User: How can an antibody grip a helical surface where exposed hydrophobic side chains lie beside polar groups and charges of both signs? My target is an Hpt domain-containing protein from Spartinivicinus.

Target: MIESHVDLDAILELKAVMEDEFAMLVETFMRDSSMRIEGMASAIAESDAYRLRELAHSMKGSCFNMGIMPLGNMCLTLEEKGKKGDIRGTETVLADIEQEYKLVEGFLKSTIN

Starting Fv: VH: DVQLQESGPGLVKPSQSLSLTCTVTGYSNPSKYVLNWIRQFPGNKLEWMGYILLDGDTDYNPSLKSRISITRDTSKNQFFLQLNSVTTEDTATYYCAILTDAVDYWGQGTLVTVSA VL: DIVLTQSPTIMSVSPGEKVTLTCSASSSVSTDDLYWYQQKPGSSPKVWIYSTSKLASGVPARFSGSGSGTSYSLTISSMEAEDAASYFCLQDDTDPYTFGGGTKLELK

In silico complex, binder last:
Amino acid sequence: MIESHVDLDAILELKAVMEDEFAMLVETFMRDSSMRIEGMASAIAESDAYRLRELAHSMKGSCFNMGIMPLGNMCLTLEEKGKKGDIRGTETVLADIEQEYKLVEGFLKSTIN
Amino acid sequence: DVQLQESGPGLVKPSQSLSLTCTVTGYSNPSKYVLNWIRQFPGNKLEWMGYILLDGDTDYNPSLKSRISITRDTSKNQFFLQLNSVTTEDTATYYCAILTDAVDYWGQGTLVTVSA
Amino acid sequence: DIVLTQSPTIMSVSPGEKVTLTCSASSSVSTDDLYWYQQKPGSSPKVWIYSTSKLASGVPARFSGSGSGTSYSLTISSMEAEDAASYFCLQDDTDPYTFGGGTKLELK
Repeated sequence: MIESHVDLDAILELKAVMEDEFAMLVETFMRDSSMRIEGMASAIAESDAYRLRELAHSMKGSCFNMGIMPLGNMCLTLEEKGKKGDIRGTETVLADIEQEYKLVEGFLKSTIN
Repeated sequence: DVQLQESGPGLVKPSQSLSLTCTVTGYSNPSKYVLNWIRQFPGNKLEWMGYILLDGDTDYNPSLKSRISITRDTSKNQFFLQLNSVTTEDTATYYCAILTDAVDYWGQGTLVTVSA
Repeated sequence: DIVLTQSPTIMSVSPGEKVTLTCSASSSVSTDDLYWYQQKPGSSPKVWIYSTSKLASGVPARFSGSGSGTSYSLTISSMEAEDAASYFCLQDDTDPYTFGGGTKLELK
């Protein structure tokens, strides 16, 4: 269920508080997350641990601020691997991020219809 | 709500192993957390002990690296700390924690005393 | 390891006074990776300020944070009785994560 992927109460509270600005928050999150995921794929392919770390850090922050814990912890996992310079297994974690993001994206789109 | 609770023996003899369990409740997918162990000594100094990442990869404080093991049960909401060859200097309150930016989750802590 | 040094260890402040707590790092820490924790006796630490200057949920507006590089501070614009606690800085820029030694803030 979606509650295992997002803090539904936190997101609905944000929606209630932000009113007309909520759609812009969601659209910005989705645009930035898509760009960061693409960038992380590129960084992994180029063995660029520093860039992987920075992109993962940014996406982690966005996820946690919106109560999107599982996706945020996946980003934290990539960030920590980038800090250590250890790229092993990062393709698998990125695939998990892509799959989780697709679920989160679908939900977020439903909140702004 | 996510809640964490530490459990395990409160008294351990020197040279033995300290073993603690962290149980995570209020969330249906426990393999989706990066879990940290942090301890607080008498005198209030805090020390990060290590973490376990979502893929099971771990990192430990170099001061503990030869003695510490963090593991998890992927079929349960449980994480484990083992600290080998303890001394009285390992007497502390032990916390498990999920650290985020604006909100974090800590257990209530469990005091472990190392004494003959 | 990045060593975080907090001084003084204990600070006594009268109600209504401005409080500044300091945290010095042995090497540069990214502002995104510097945190402050509040801890009251008998309780676990609570994140109070994250990313140097952003207030955690429920933190009163009289709190602020600032700094960069090796020098960071937490400020209370006007001391209140409920602010008496121990405050720790934390960095997660470099592994291992490290905490400062803490400052115990007391109401005079």

Model: It has to cover the greasy parts while finding partners for polar groups that lose their water. Every structure and binding effect discussed here is computed, not measured. Numbering runs sequentially along each chain.

Initially, heavy-chain Y33 and T100 rest against target M69, while heavy-chain V34, L53 and L54 line the target helix from N73 to E80. Heavy-chain D55 and D57 pair with target lysines, and the light chain reaches target R53, H57, E80 and K83.

User: Does light-chain D92→N strengthen binding?

Model: No, predicted binding stays about the same. Both residues hydrogen-bond to target K83 through their backbone, which may be why the charge matters little. The starting design remains the current lead.

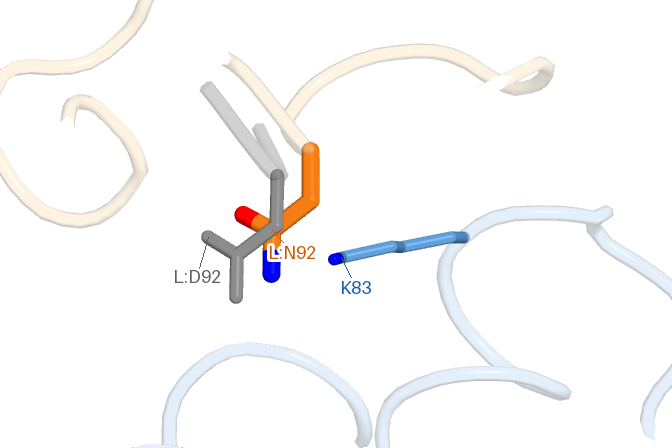
Light-chain D92→N beside target K83, with the old side chain gray, the new one orange and target residues blue. In every panel, a dashed line is a polar contact in that particular model; the text counts only contacts that most of the models share.

User: I'm worried heavy-chain Y27→G might wreck binding. Should I be?

Model: No, it is predicted to leave binding alone. Glycine gives up the ring's contacts with target S4 and P70, and heavy-chain V34 loses its backbone hydrogen bond to target N73. Those contacts seem dispensable here, but the change is not kept.

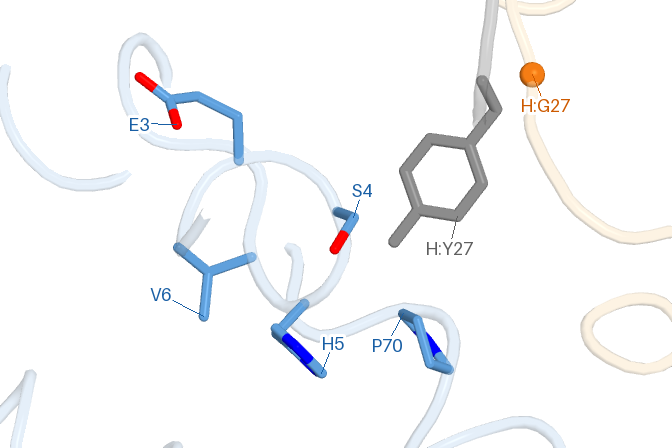
Heavy-chain Y27→G near target S4 and P70.

User: Is the heavy-chain I98→E variant a poorer binder than the current lead?

Model: No, it is modelled as equivalent. Isoleucine only grazes target M69, whereas glutamate hydrogen-bonds to target N73. Heavy-chain V34 loses its own bond to that residue, so the effects may cancel. I98 stays.

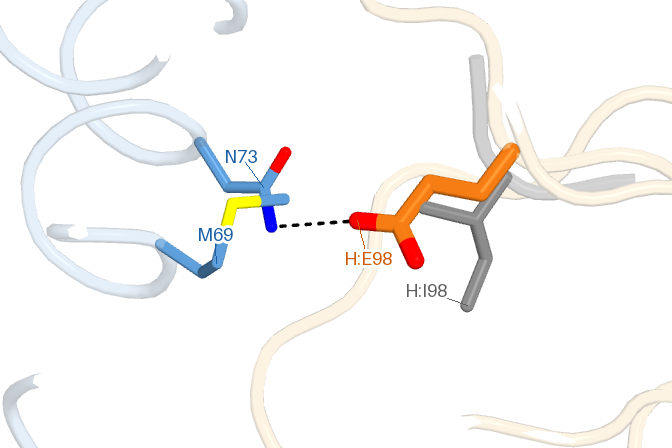
Heavy-chain I98→E near target M69 and N73.

User: For heavy-chain Y33→R/D101→E, which way does binding move?

Model: Sharply downward in the prediction. The tyrosine lies against target M69, and the aspartate skims target K60, G61 and F64. The variant has no reliable docked arrangement, and this round cannot separate the two changes.

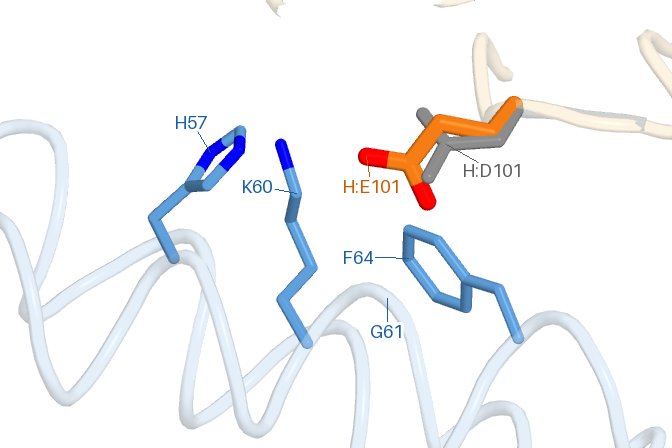
Heavy-chain D101→E, laid onto the earlier pose, near target K60, G61 and F64.

User: What's heavy-chain T100→Y/light-chain Y97→W likely to do to binding?

Model: It is predicted to diminish it. Heavy-chain Y100 keeps threonine's contacts with target F64 and M69 and adds a hydrogen bond to target N73. Light-chain W97, lacking tyrosine's hydroxyl, loses the hydrogen bond and most of the contact with target E80. Either change could be responsible, and neither is kept.

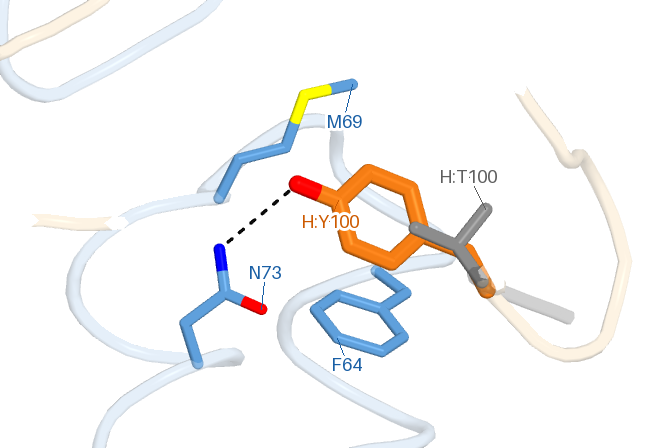
Heavy-chain T100→Y with target F64, M69 and N73.

User: Is heavy-chain L53→I an upgrade?

Model: No, a large predicted downgrade. Leucine fits against target T77 and E80, while the isoleucine variant cannot be placed with confidence. Branching closer to the backbone may spoil that fit.

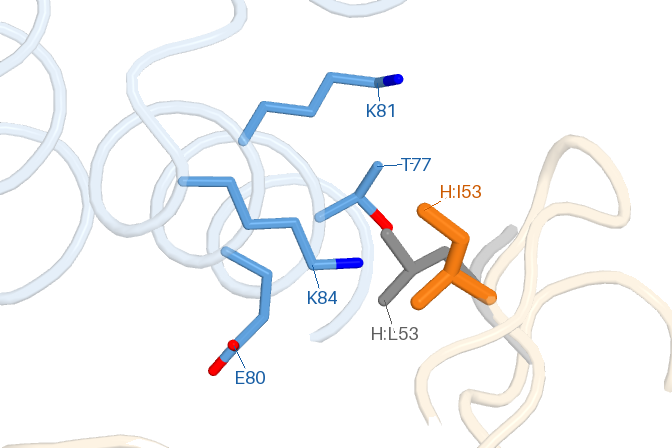
Heavy-chain L53→I near target T77 and E80.

User: Does heavy-chain D55→F strengthen binding?

Model: No, predicted binding gets much weaker. Aspartate forms a salt bridge with target K81, which phenylalanine cannot replace. That is a plausible cause, though the variant's placement is too uncertain to show new contacts.

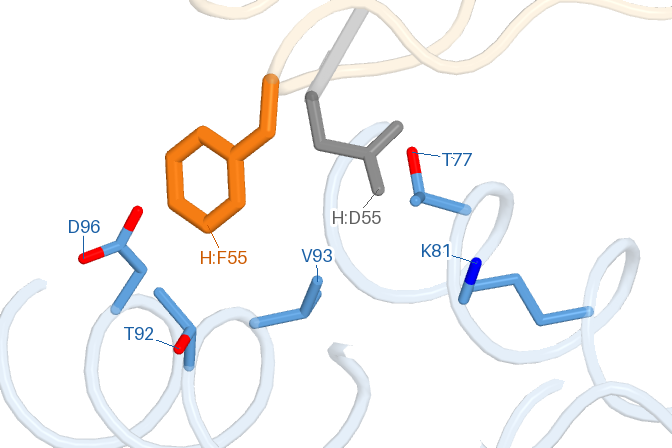
Heavy-chain D55→F near target T77, K81 and V93.

User: Should I worry about heavy-chain D55→W/light-chain D32→Y?

Model: Yes, binding is predicted to worsen greatly, and no dependable complex emerges. The acid facing target K81 is again removed, along with the light-chain aspartate that touches and hydrogen-bonds to target H57. Their separate costs are unknown.

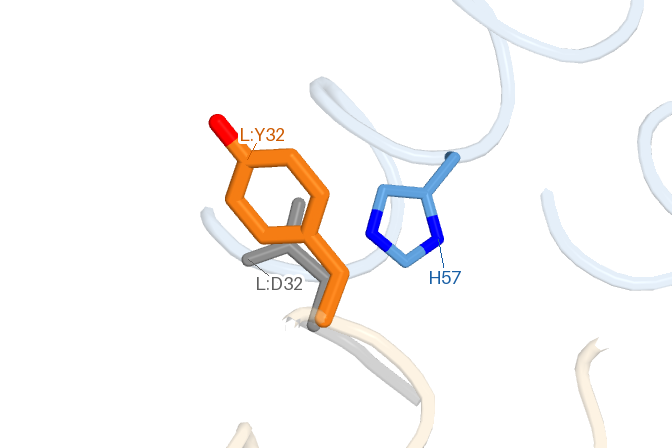
Light-chain D32→Y, laid onto the earlier pose, beside target H57.

User: Is the heavy-chain L54→I variant a poorer binder than the current lead?

Model: No, it is predicted to be a far better binder. Isoleucine preserves the packing against target N73 and M74 and the backbone hydrogen bond to target T77, and now also nestles against that threonine. Heavy-chain D55 gains contact with target V93. The different branching apparently suits this part of the helix, and the variant becomes the current lead.

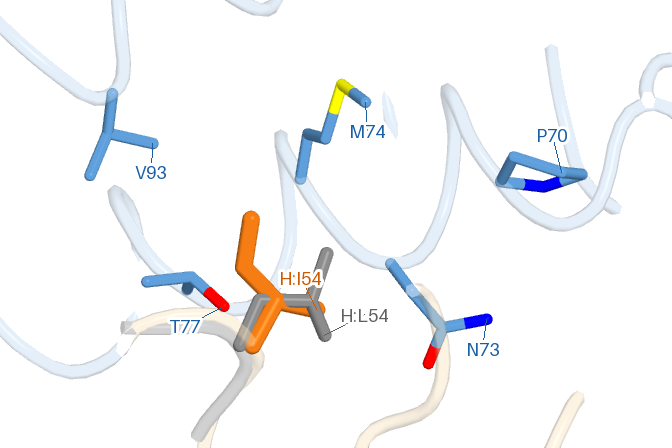
Heavy-chain L54→I with target N73, M74, T77 and V93.

User: For heavy-chain Y33→N/L53→H, which way does binding move?

Model: Steeply downward, as computed. The original side chains cover target M69, T77 and E80, and the variant finds no convincing pose. Polar replacements may cover those surfaces poorly, but neither can be singled out.

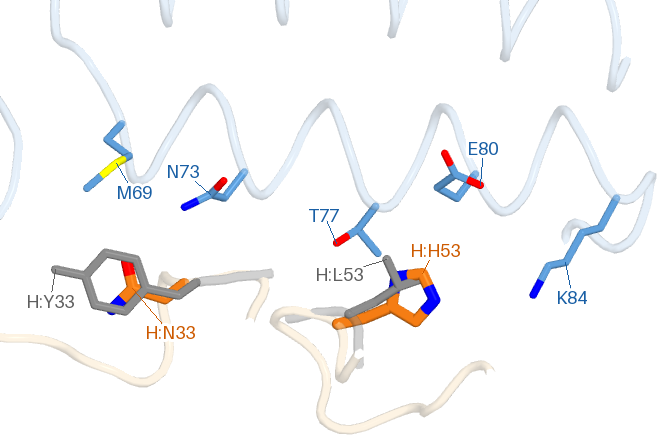
Heavy-chain Y33→N/L53→H near target M69, N73, T77 and E80.

User: What's heavy-chain Y33→R likely to do by itself?

Model: It is expected to diminish binding greatly. Arginine lies against target N73 instead of M69, and the antibody shifts. Heavy-chain Y27 and K32 lose contact with target S4 and P70, and heavy-chain V34 loses its bond to target N73. A flexible, charged side chain seems a poor substitute for the ring.

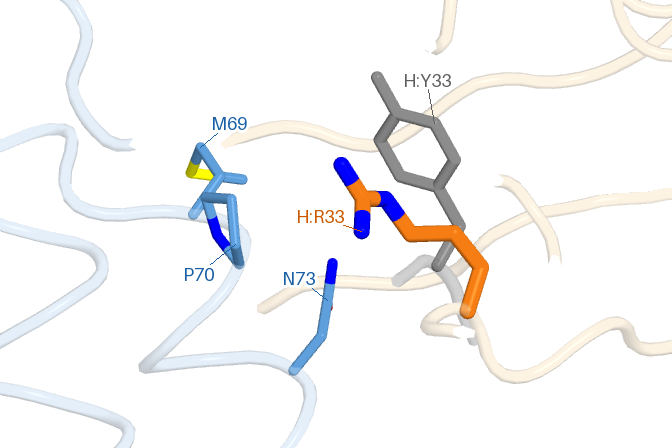
Heavy-chain Y33→R with target M69, P70 and N73.

User: Is heavy-chain T100→Y alone an upgrade?

Model: No, a predicted downgrade. It again adds a hydrogen bond to target N73 while covering F64 and M69, and salt bridges form elsewhere with target K60 and R53. However, heavy-chain Y27, V34 and Y105 lose interactions with target S4, N73 and M69, respectively. The bulky ring may displace its neighbours.

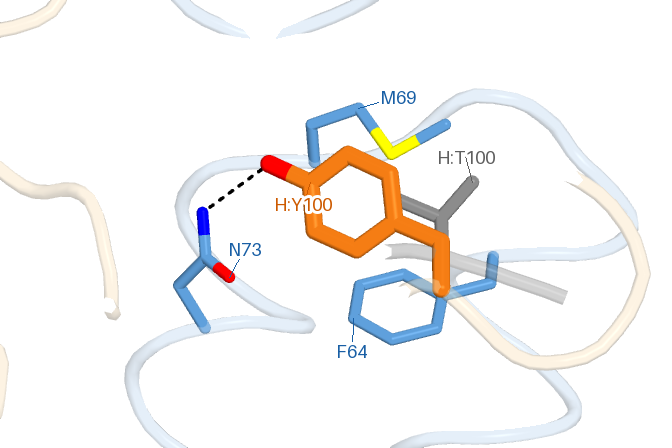
Heavy-chain T100→Y beside target F64, M69 and N73.

User: Does heavy-chain V34→A/I54→A strengthen binding?

Model: No, modelled binding gets much weaker. Heavy-chain A34 still touches target L76 but lets go of N73. Heavy-chain A54 retains only its backbone bond to target T77, and light-chain hydrogen bonds to target H57 and R53 disappear. Despite some new contacts elsewhere, the two methyl groups together probably leave too much space unfilled.

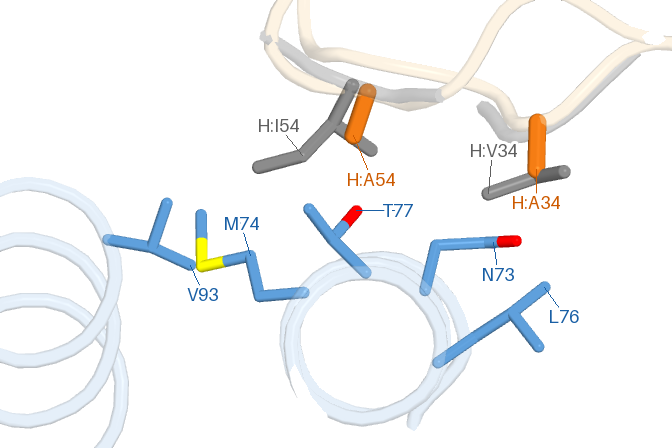
Heavy-chain V34→A/I54→A with target N73, M74, L76 and T77.

User: I'm worried heavy-chain T100→Q might hurt binding. Should I be?

Model: No, it is predicted to enhance it. Glutamine keeps the contacts with target F64 and M69 and adds a hydrogen bond to target N73, although heavy-chain Y27 and Y105 lose touch with target S4 and M69. Making that bond without a bulky ring may be the advantage. Q100 joins I54 in the current lead.

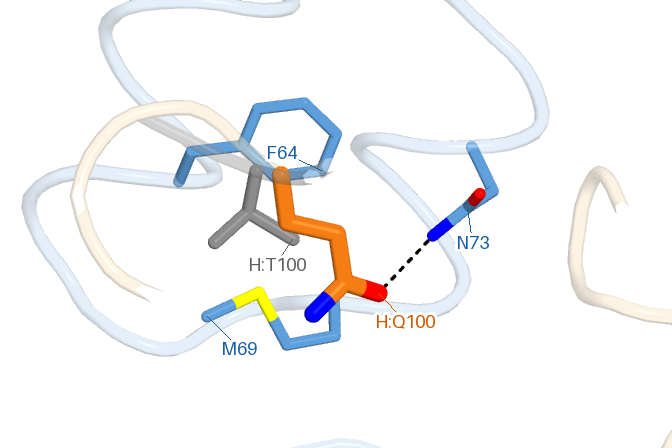
Heavy-chain T100→Q with target F64, M69 and N73.

User: Is the heavy-chain Y33→H variant a poorer binder than the current lead?

Model: Yes, a far poorer one in the prediction. In this background both rings merely brush target N73, and the variant even gains a bond to it from the heavy-chain K32 backbone. The contacts do not explain the loss.

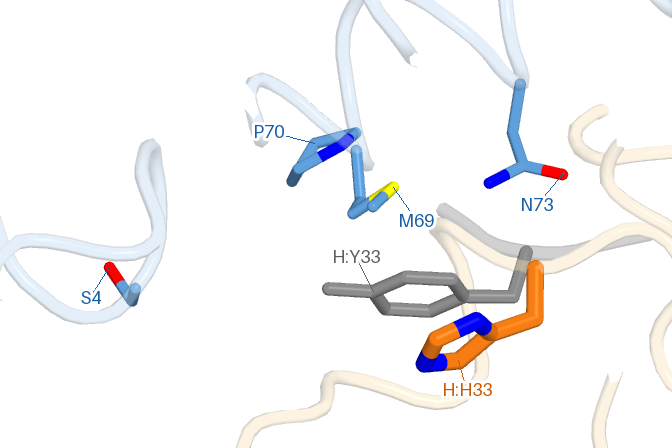
Heavy-chain Y33→H near target M69, P70 and N73.

User: For heavy-chain Q100→W, which way does binding move?

Model: Downward: computed binding deteriorates. Tryptophan still covers target F64 and M69 and bonds to N73, but surrounding contacts rearrange. Alongside some gains, heavy-chain V34 loses its bond to target N73, heavy-chain D101 leaves target F64, and light-chain D95 loses a salt bridge with target K83. As with tyrosine, bulk may be the trouble.

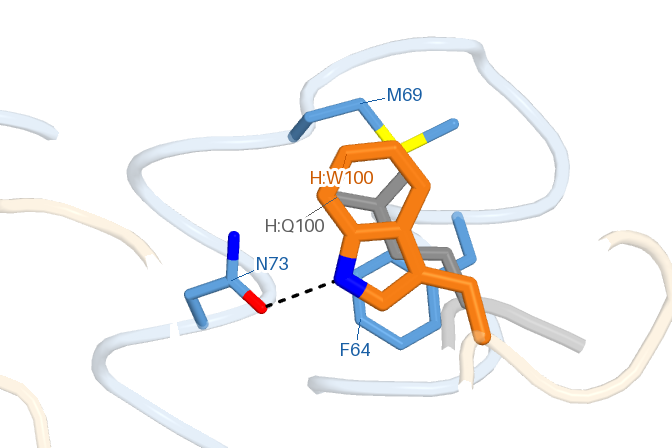
Heavy-chain Q100→W with target F64, M69 and N73.

User: What's heavy-chain V34→F likely to do to binding?

Model: It is predicted to diminish it severely. Phenylalanine still touches target L76 and reaches E80, but loses valine's backbone bond to target N73. Heavy-chain I54 also loses its bond to target T77, and heavy-chain D55 leaves target V93. The ring may wedge the neighbouring loop away, at a cost that new salt bridges elsewhere do not repay.

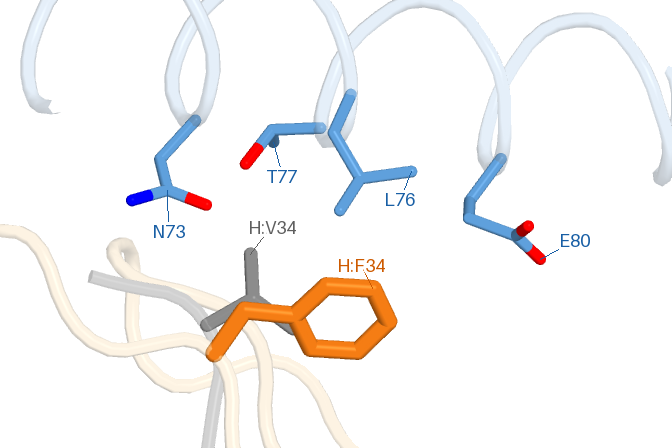
Heavy-chain V34→F with target N73, L76, T77 and E80.

User: Is heavy-chain Q100→D/V103→H an upgrade?

Model: Yes, a predicted upgrade, and both changes are kept. Aspartate preserves glutamine's contacts with target F64, M69 and N73. Where valine hardly reaches target M69, histidine lies against both M69 and F64 and hydrogen-bonds to the latter's backbone. Fuller coverage of this patch may help, but neither change is tested alone.

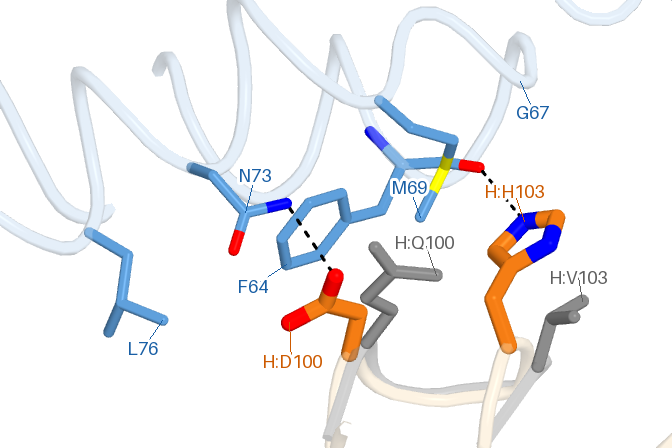
Heavy-chain Q100→D/V103→H with target F64, M69 and N73.

User: Which design comes out best overall?

Model: The one carrying heavy-chain L54→I/T100→D/V103→H, with the light chain unchanged. It is predicted to bind far better than the start, with a confidently modelled interface.

Final Fv: VH: DVQLQESGPGLVKPSQSLSLTCTVTGYSNPSKYVLNWIRQFPGNKLEWMGYILIDGDTDYNPSLKSRISITRDTSKNQFFLQLNSVTTEDTATYYCAILDDAHDYWGQGTLVTVSA VL: DIVLTQSPTIMSVSPGEKVTLTCSASSSVSTDDLYWYQQKPGSSPKVWIYSTSKLASGVPARFSGSGSGTSYSLTISSMEAEDAASYFCLQDDTDPYTFGGGTKLELK

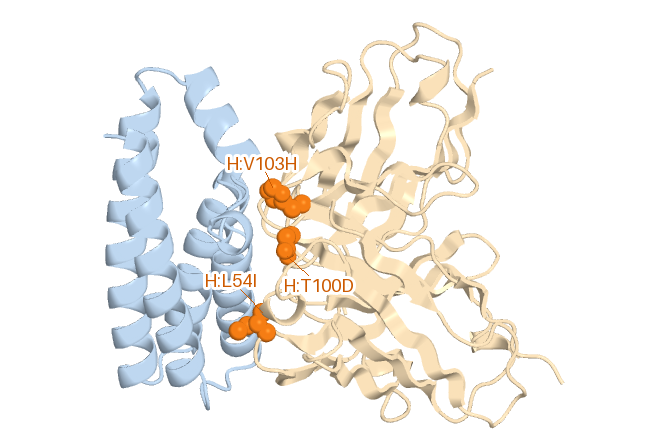
The final complex, with the target pale blue, the binder pale orange and side chains that differ from the start as orange spheres.

User: What does this target want from a binder?

Model: The predictions favor closely fitted heavy-chain side chains along the target helix: Y33 against M69, P70 and N73, V34 against L76, L53 against T77 and E80, and I54 against N73, M74 and T77. Shape appears crucial, since leucine is preferred at one position and isoleucine at the next. Over target F64 and M69, they favor a modestly sized polar residue at heavy-chain 100 that bonds to target N73, either glutamine or, together with heavy-chain H103, aspartate.

Around that core, the favored design keeps heavy-chain D55 and D57 opposite target K81 and K84, heavy-chain Y51 and light-chain Y97 bonded to target E80, and light-chain acids facing target R53, H57 and K83. In the heavy chain, the predictions argue against replacing Y33 or L53, shrinking V34 and I54 together, or putting large aromatic rings at 34, 55 or 100, even where a ring brings extra contacts.